Scientist: The target is a DUF2690 domain-containing protein from Streptomyces: MALTVAVVGGVAPVLVSDWLAPDPSSCPGSGCGGKAPQSAGCDADAVSLEPPRDNPVRLMVRYNERCDAVWAKVIRARAGDKVTIRVAGGDAESEVVNYGRDQYTRMTYAPGSFTATACAVPSTQSPRTWTKYCTEAEPRSPWR

The starting minibinder is: PELDKENFNNDIKDYIEQLEQQGNPEGAEFLRRLARYGQDGDDDEQDELYERLKEYAEELLAA

Backbone model:
């Protein structure tokens, strides 16, 4: 009777291969794209770029280097207005103001040398006195 | 400190979703209507609206 239970010595690396598979990127870290900034822990220590003139809705770009992420925010818009962010050569996010006057996009990946464009877009359903407003941001922008 | 008040839109959406998940669609609709009625106020009125709606939402969720 050949009772070879050498199964113990058989390192079946199937399980080893599974734990060696690349994990999704972490957030905070390089995996923050598409996540909400506050719930991911990226908002409280973020910095802002808010253009001081001709900014009809107080559009700003938010940036957290620890999260490799940017997002856009408005705080004096109206329901139906939209806020957007796009990283050149990268991803984009957009959101609509539903209630009140504020909205922010989800985060977009912004590695160390990024160029991002944020825009506020007025509603098509209600007249506004302002037209689409955009600003650009990069790592050397005057963040506050 | 004003940045905390700059989450009104999504705080209201979260409260409404929680009320619906608790099986309170009437409370959710009440909150939705109040939030939409207050949209035309000035900045001070929006700050006051935020605090009142937050208090109401928390009462509805606790019920």
């Amino acid at each position: 009777m050949a009772l070879t239970v050498a199964v113990v010595g058989g390192v079946a690396p199937v399980l080893v291969s599974d734990w060696l598979a690349p994990d999704p990127s972490s957030c905070p870290g390089s995996g923050c794209g598409g996540k909400a900034p506050q719930s991911a822990g990226c908002d409280a220590d973020a910095v802002s770029l808010e253009p001081p003139r001709d900014n009809p809705v107080r559009l700003m770009v938010r940036y957290n280097e620890r999260c490799d992420a940017v997002w856009a925010k408005v705080i004096r818009a109206r329901a139906g207005d939209k806020v957007t962010i796009r990283v050149a050569g990268g991803d984009a996010e957009s959101e609509v103001v539903n209630y009140g006057r504020d909205q922010y996009t989800r985060m977009t990946y912004a590695p160390g040398s990024f160029t991002a464009t944020a825009c506020a877009v007025p509603s098509t359903q209600s007249p506004r006195t302002w037209t689409k407003y955009c600003t650009e941001a990069e790592p050397r922008s005057p963040w506050r | 400190p004003e940045l905390d008040k700059e989450n009104f839109n999504n705080d209201i959406k979260d409260y409404i979703e929680q009320l619906e998940q608790q099986g309170n669609p009437e409370g959710a609709e009440f909150l939705r209507r109040l939030a939409r009625y207050g949209q035309d106020g000035d900045d001070d009125e929006q700050d006051e609206l935020y605090e009142r709606l937050k208090e109401y939402a928390e009462e509805l969720l606790a019920a």

Where do they meet?

Colleague: Mainly at the target loop from Asn98 to Tyr104. The binder's first two helices surround target Tyr99, while its third brings Asp43 to target Arg76 and Arg101. All structures and outcomes here come from computation, with nothing measured experimentally.

Scientist: The first trial is E2D/E6P/N7H. Binder Glu2 has no lasting contact, Glu6 salt-bridges target Lys73 and touches Ile75, and Asn7 grazes target Gln38, Asp102 and Tyr104. What happens?

Colleague: It ranks far worse than the start, with no reliable placement. Proline removes the charge and restricts the backbone, though any of the changes could be responsible.

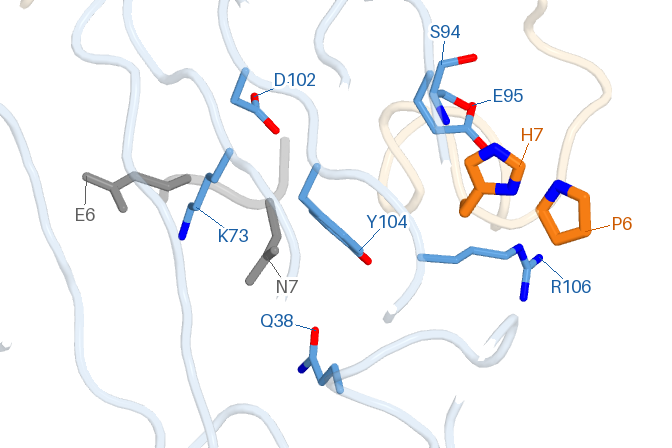
E6P and N7H near target Gln38, Lys73 and Tyr104, with old side chains gray, new ones orange and target residues blue. The close-ups each come from a single predicted structure, whose polar contacts are dashed; the text counts only contacts that most of the models share.

Scientist: And K5P/N7S? Binder Lys5 makes no steady contact.

Colleague: Predicted binding is much worse, and the pose is uncertain. Such sparse original contacts don't explain the loss.

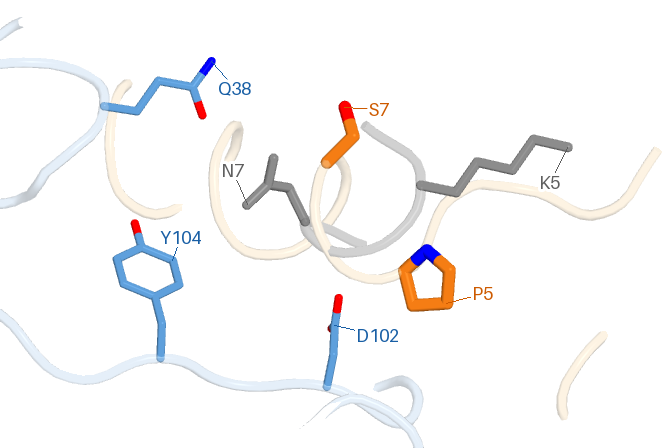
K5P and N7S with target Gln38, Asp102 and Tyr104.

Scientist: What about R32K/A35K? Both second-helix residues lie against target Tyr99.

Colleague: By the model, it is far less likely to bind, and it finds no clear position. A long lysine replacing alanine may crowd the tyrosine, although Arg32 changes too.

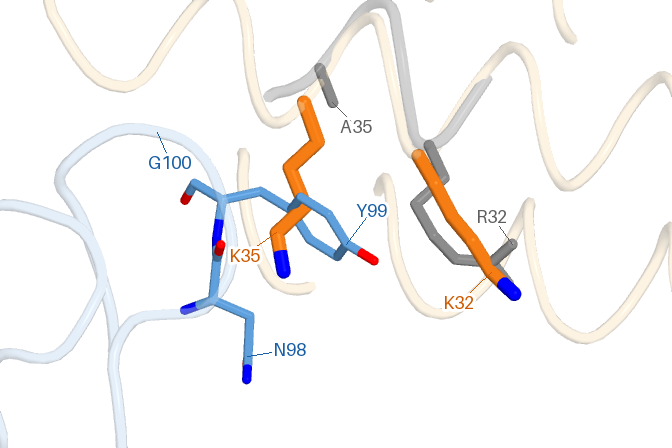
R32K and A35K beside target Asn98, Tyr99 and Gly100.

Scientist: Next is N7S/F30R/Y50N. Neither Phe30 nor Tyr50 of the binder steadily touches the target.

Colleague: That ranks worse, without a dependable pose. Trading two aromatic residues for polar ones might unsettle the binder's fold, but that is inference.

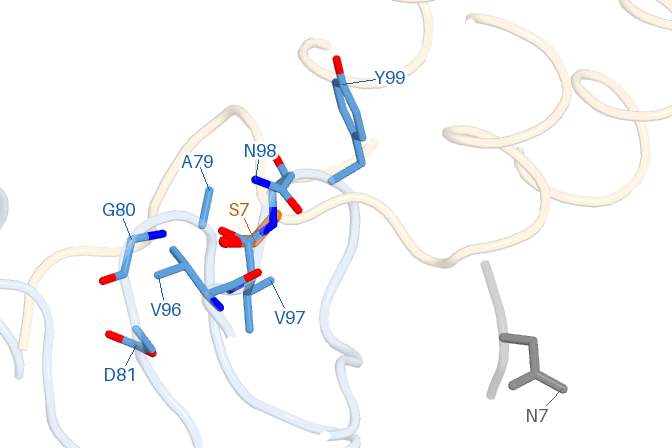
N7S with target Ala79, Val96, Asn98 and Tyr99.

Scientist: How does N7W/R32K/Q39V fare? Binder Gln39 brushes target Arg78, Ala79 and the Asn98 to Arg101 stretch.

Colleague: It is predicted to bind far worse, and its placement is unresolved. Bulky tryptophan or branched valine may fit these loops poorly.

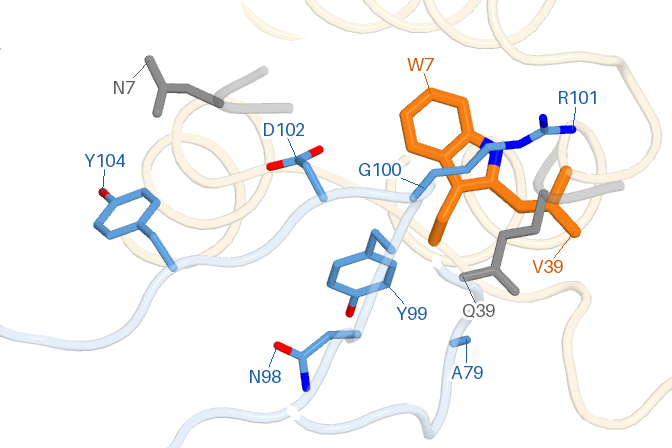
N7W and Q39V near target Tyr99, Arg101 and Tyr104.

Scientist: Then E6T/L34M/Y50N. That replaces the glutamate paired with target Lys73, plus two helical residues without steady contacts.

Colleague: It ranks far better and becomes the best design so far. Thr6 hydrogen-bonds to target Lys73 through its backbone, Met34 makes no steady contact, and Asn50 just reaches target Gly100. Binder Leu3 now meets target Ile75, and Asp4 gains target Ser48 and Met60, while Asn9 loses its hydrogen bonds to target Asn98. The N-terminal loop may sit more snugly, but no single change can take the credit.

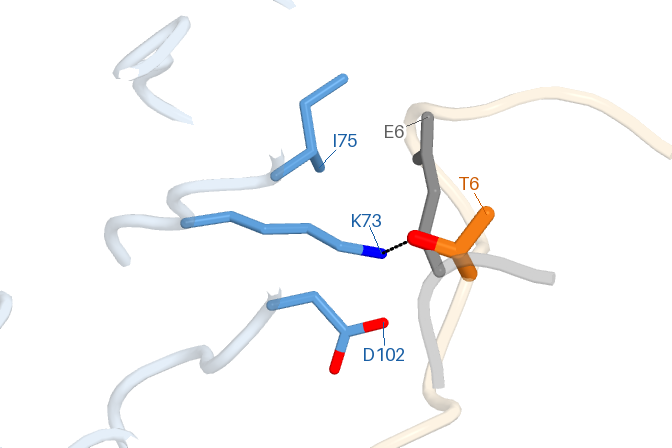
E6T with target Lys73, Ile75 and Asp102.

Scientist: Building on that, L3Q/I16T/D40L? Binder Leu3 rests on target Ile75, Ile16 on Tyr99, and Asp40 skims Arg101.

Colleague: The model makes it much less likely to bind and cannot place it reliably. Two hydrophobic contacts turn polar and an acid near arginine disappears, all plausible costs.

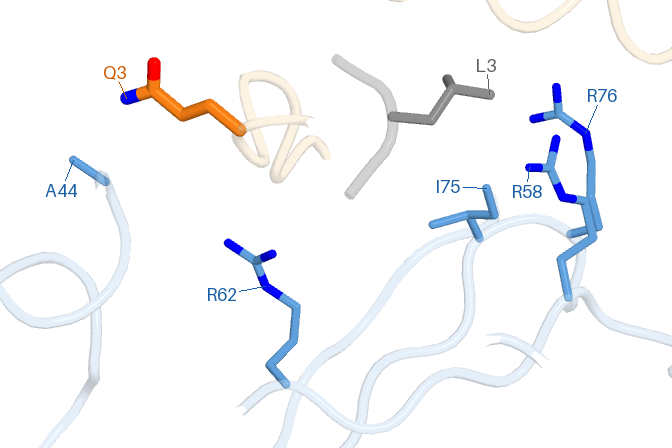
L3Q near target Arg58, Arg62 and Ile75.

Scientist: And L3F/N10H/A35G? Besides Leu3, this changes binder Asn10, hydrogen-bonded to target Gln103, and Ala35, which touches target Tyr99 and shares a backbone hydrogen bond with Gly100.

Colleague: It ranks worse. Phe3 contacts target Arg58 and Ile75, and His10 keeps the Gln103 bond while adding Tyr104. Gly35 keeps the backbone bond but loses Tyr99, and binder Asn7 lets go of target Tyr104. Alanine's methyl may matter for both packing and helix stability.

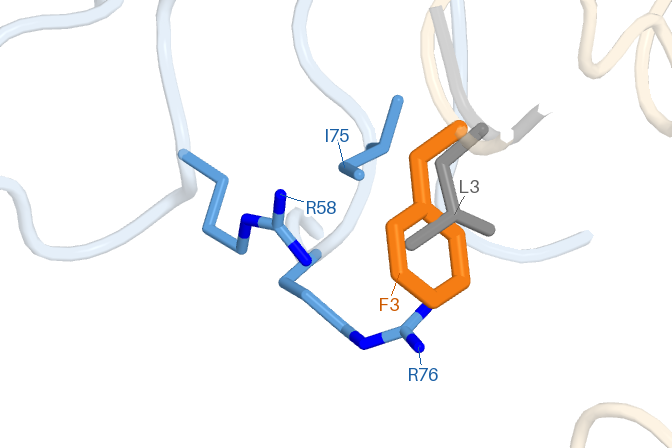
L3F with target Arg58, Ile75 and Arg76.

Scientist: What of F8L/A35Q? Binder Phe8 lies against target Tyr99 and Gly100, its backbone bonded to Asp102.

Colleague: Predicted binding is far worse, and the binder sits differently. Leu8 only grazes target Ser48 and Met60, while Gln35 touches Tyr99 and Gly100 without the backbone bond. Losing the ring or enlarging position 35 probably spoils the fit.

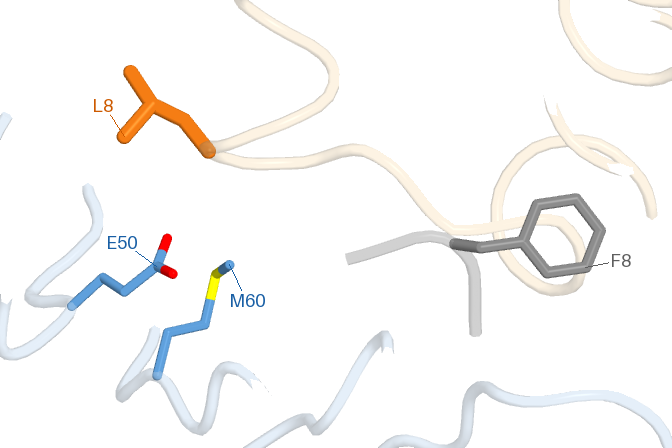
F8L with target Glu50 and Met60.

Scientist: Now K5P/N9D/I16L. Binder Lys5 here bonds to target Ala44's backbone, Asn9 bonds to the backbones of target Tyr99 and Asp102, and Ile16 touches Tyr99.

Colleague: It ranks far worse, with no trustworthy pose. Aspartate lacks asparagine's hydrogen-bond donor and would put a negative charge beside target Asp102, making it a reasonable suspect.

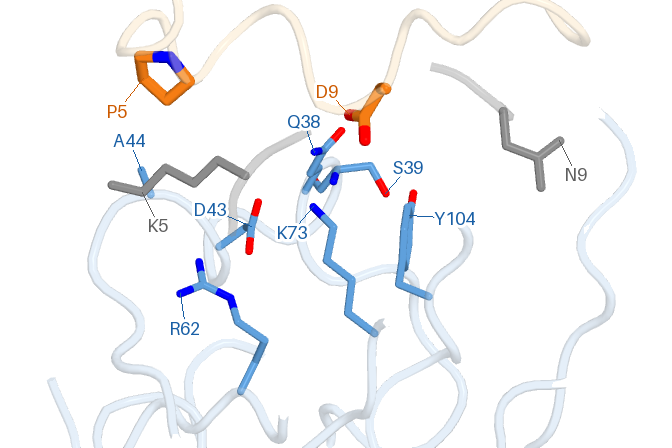
K5P and N9D with target Gln38, Ala44, Lys73 and Tyr104.

Scientist: D4H/A35T/G41Q? Binder Asp4 salt-bridges target Arg62 and contacts Ser48, Met60 and Lys73. Ala35 adjoins target Tyr99, and Gly41's backbone bonds to target Arg101.

Colleague: This is far less likely to bind, by the model, and its position is unclear. Histidine gives up the negative charge, threonine adds bulk, and glutamine may hinder a turn that glycine allows.

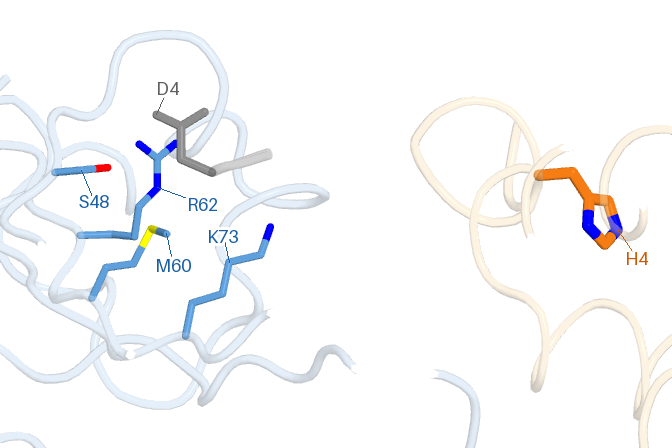
D4H near target Ser48, Met60, Arg62 and Lys73.

Scientist: What does F8A/I16A do? Both original side chains touch target Tyr99.

Colleague: It is predicted to bind much worse, with no settled pose. Two alanines probably leave too little hydrophobic surface around the tyrosine.

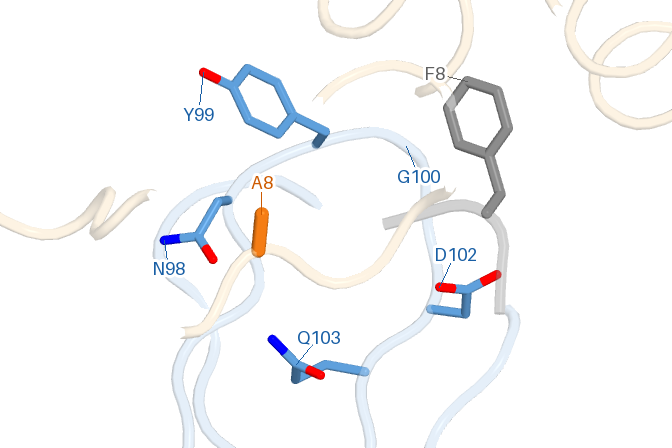
F8A with target Tyr99, Gly100 and Asp102.

Scientist: And K5P/D42E? Binder Lys5 holds target Ala44, and Asp42 lightly touches target Arg101.

Colleague: It ranks better, so both changes join the best design so far. Pro5 only brushes target Lys73, and Glu42 still just reaches Arg101. Binder Leu3 loses target Ile75, and Asp4 loses Ser48 and Met60, so contacts don't explain the gain. Proline might stiffen the loop usefully, but K5P also appeared in two poorer variants with other partners.

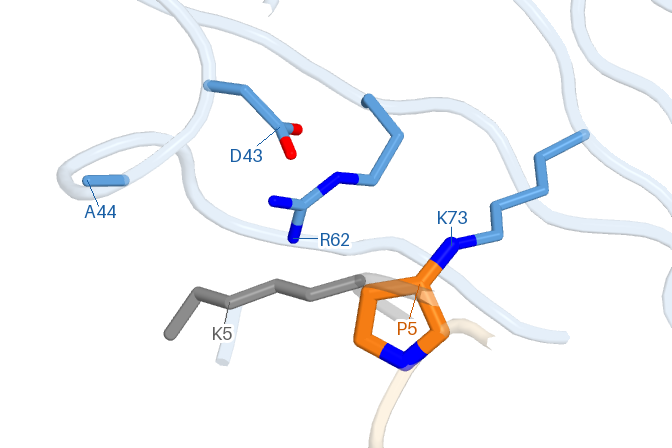
K5P with target Ala44, Arg62 and Lys73.

Scientist: From there, I12Y/K13R/D40E? Binder Ile12 and Lys13 flank target Tyr99, with Asp40 at the edge of Arg101.

Colleague: The ranking is far worse, and no pose stands out. The charges are preserved, so size may be the trouble, perhaps the ring at position 12.

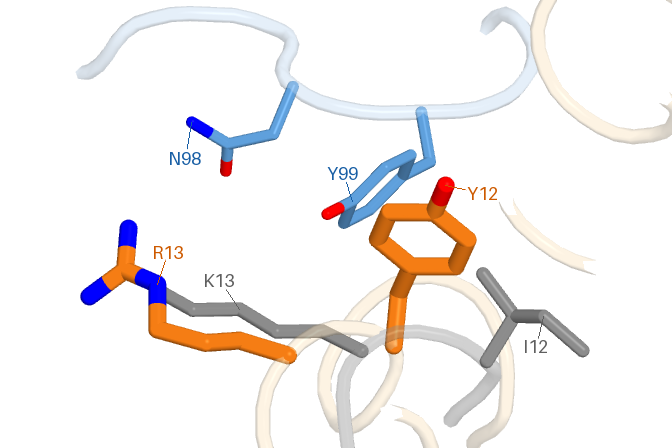
I12Y and K13R beside target Asn98 and Tyr99.

Scientist: How about L3F/Y15F? Neither binder residue has a steady target contact at this point.

Colleague: It ranks about the same, and neither change is kept. Both phenylalanines stay clear of the target, which may be why they are tolerated. Binder Thr6 gains hydrogen bonds to target Lys73, while Phe8 loses its contact with Tyr99.

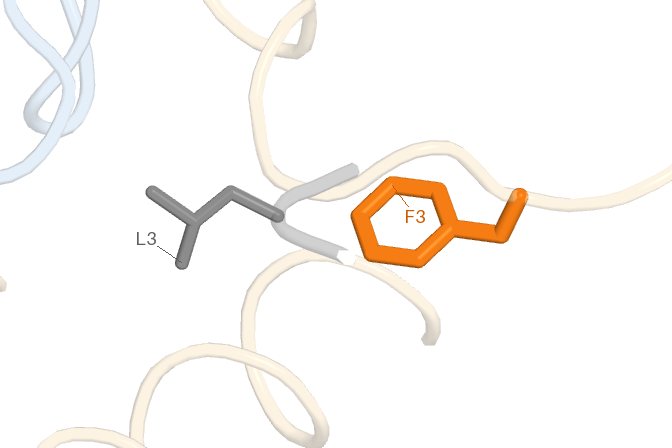
L3F, with no target residue close enough to be drawn.

Scientist: And N7M/E42W? Binder Asn7 now hydrogen-bonds to target Gln38, and Glu42 skims Arg101.

Colleague: The model finds it far less likely to bind and gives no firm placement. Methionine cannot replace the amide's hydrogen bonding, and tryptophan removes an acid near arginine. Either could hurt.

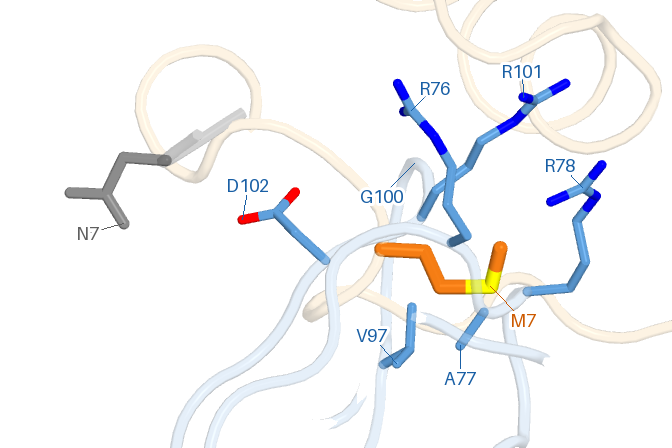
N7M with target Arg76, Arg78, Arg101 and Asp102.

Scientist: Which design comes out best overall?

Colleague: The one carrying K5P/E6T/L34M/D42E/Y50N, which ranks far better than the start and has a confidently predicted interface: PELDPTNFNNDIKDYIEQLEQQGNPEGAEFLRRMARYGQDGEDDEQDELNERLKEYAEELLAA

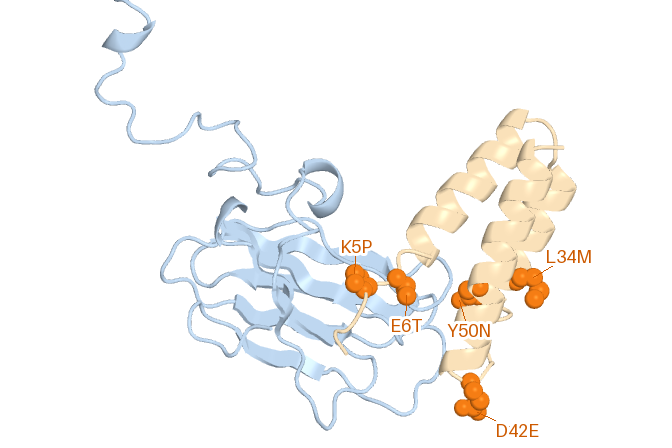
The final complex, target pale blue and binder pale orange, with side chains that differ from the start as orange spheres.

Scientist: So what does this target want from a binder?

Colleague: The predictions favor a close-fitting pocket for target Tyr99, lined by hydrophobic Phe8, Ile12 and Ile16, small Ala35, and the long side chains of Lys13, Arg32 and Arg36. Binder Asn7, Asn9 and Asn10 supply neutral amides for hydrogen bonds to target Gln38, the backbone of Tyr99 and Asp102, and Gln103, respectively. The backbones of binder Gln39 and Gly41 hold target Arg101. Acidic Asp43 pairs with target Arg76 and Arg101, and Asp47 with Arg76, though neither acid was varied.

The predictions argue against shrinking the pocket's hydrophobic residues, crowding positions 12 or 35, or replacing those asparagines. The favorable changes lie at the fringe of the interface or away from it. Since changes always came in groups, the preference at any one position remains an inference.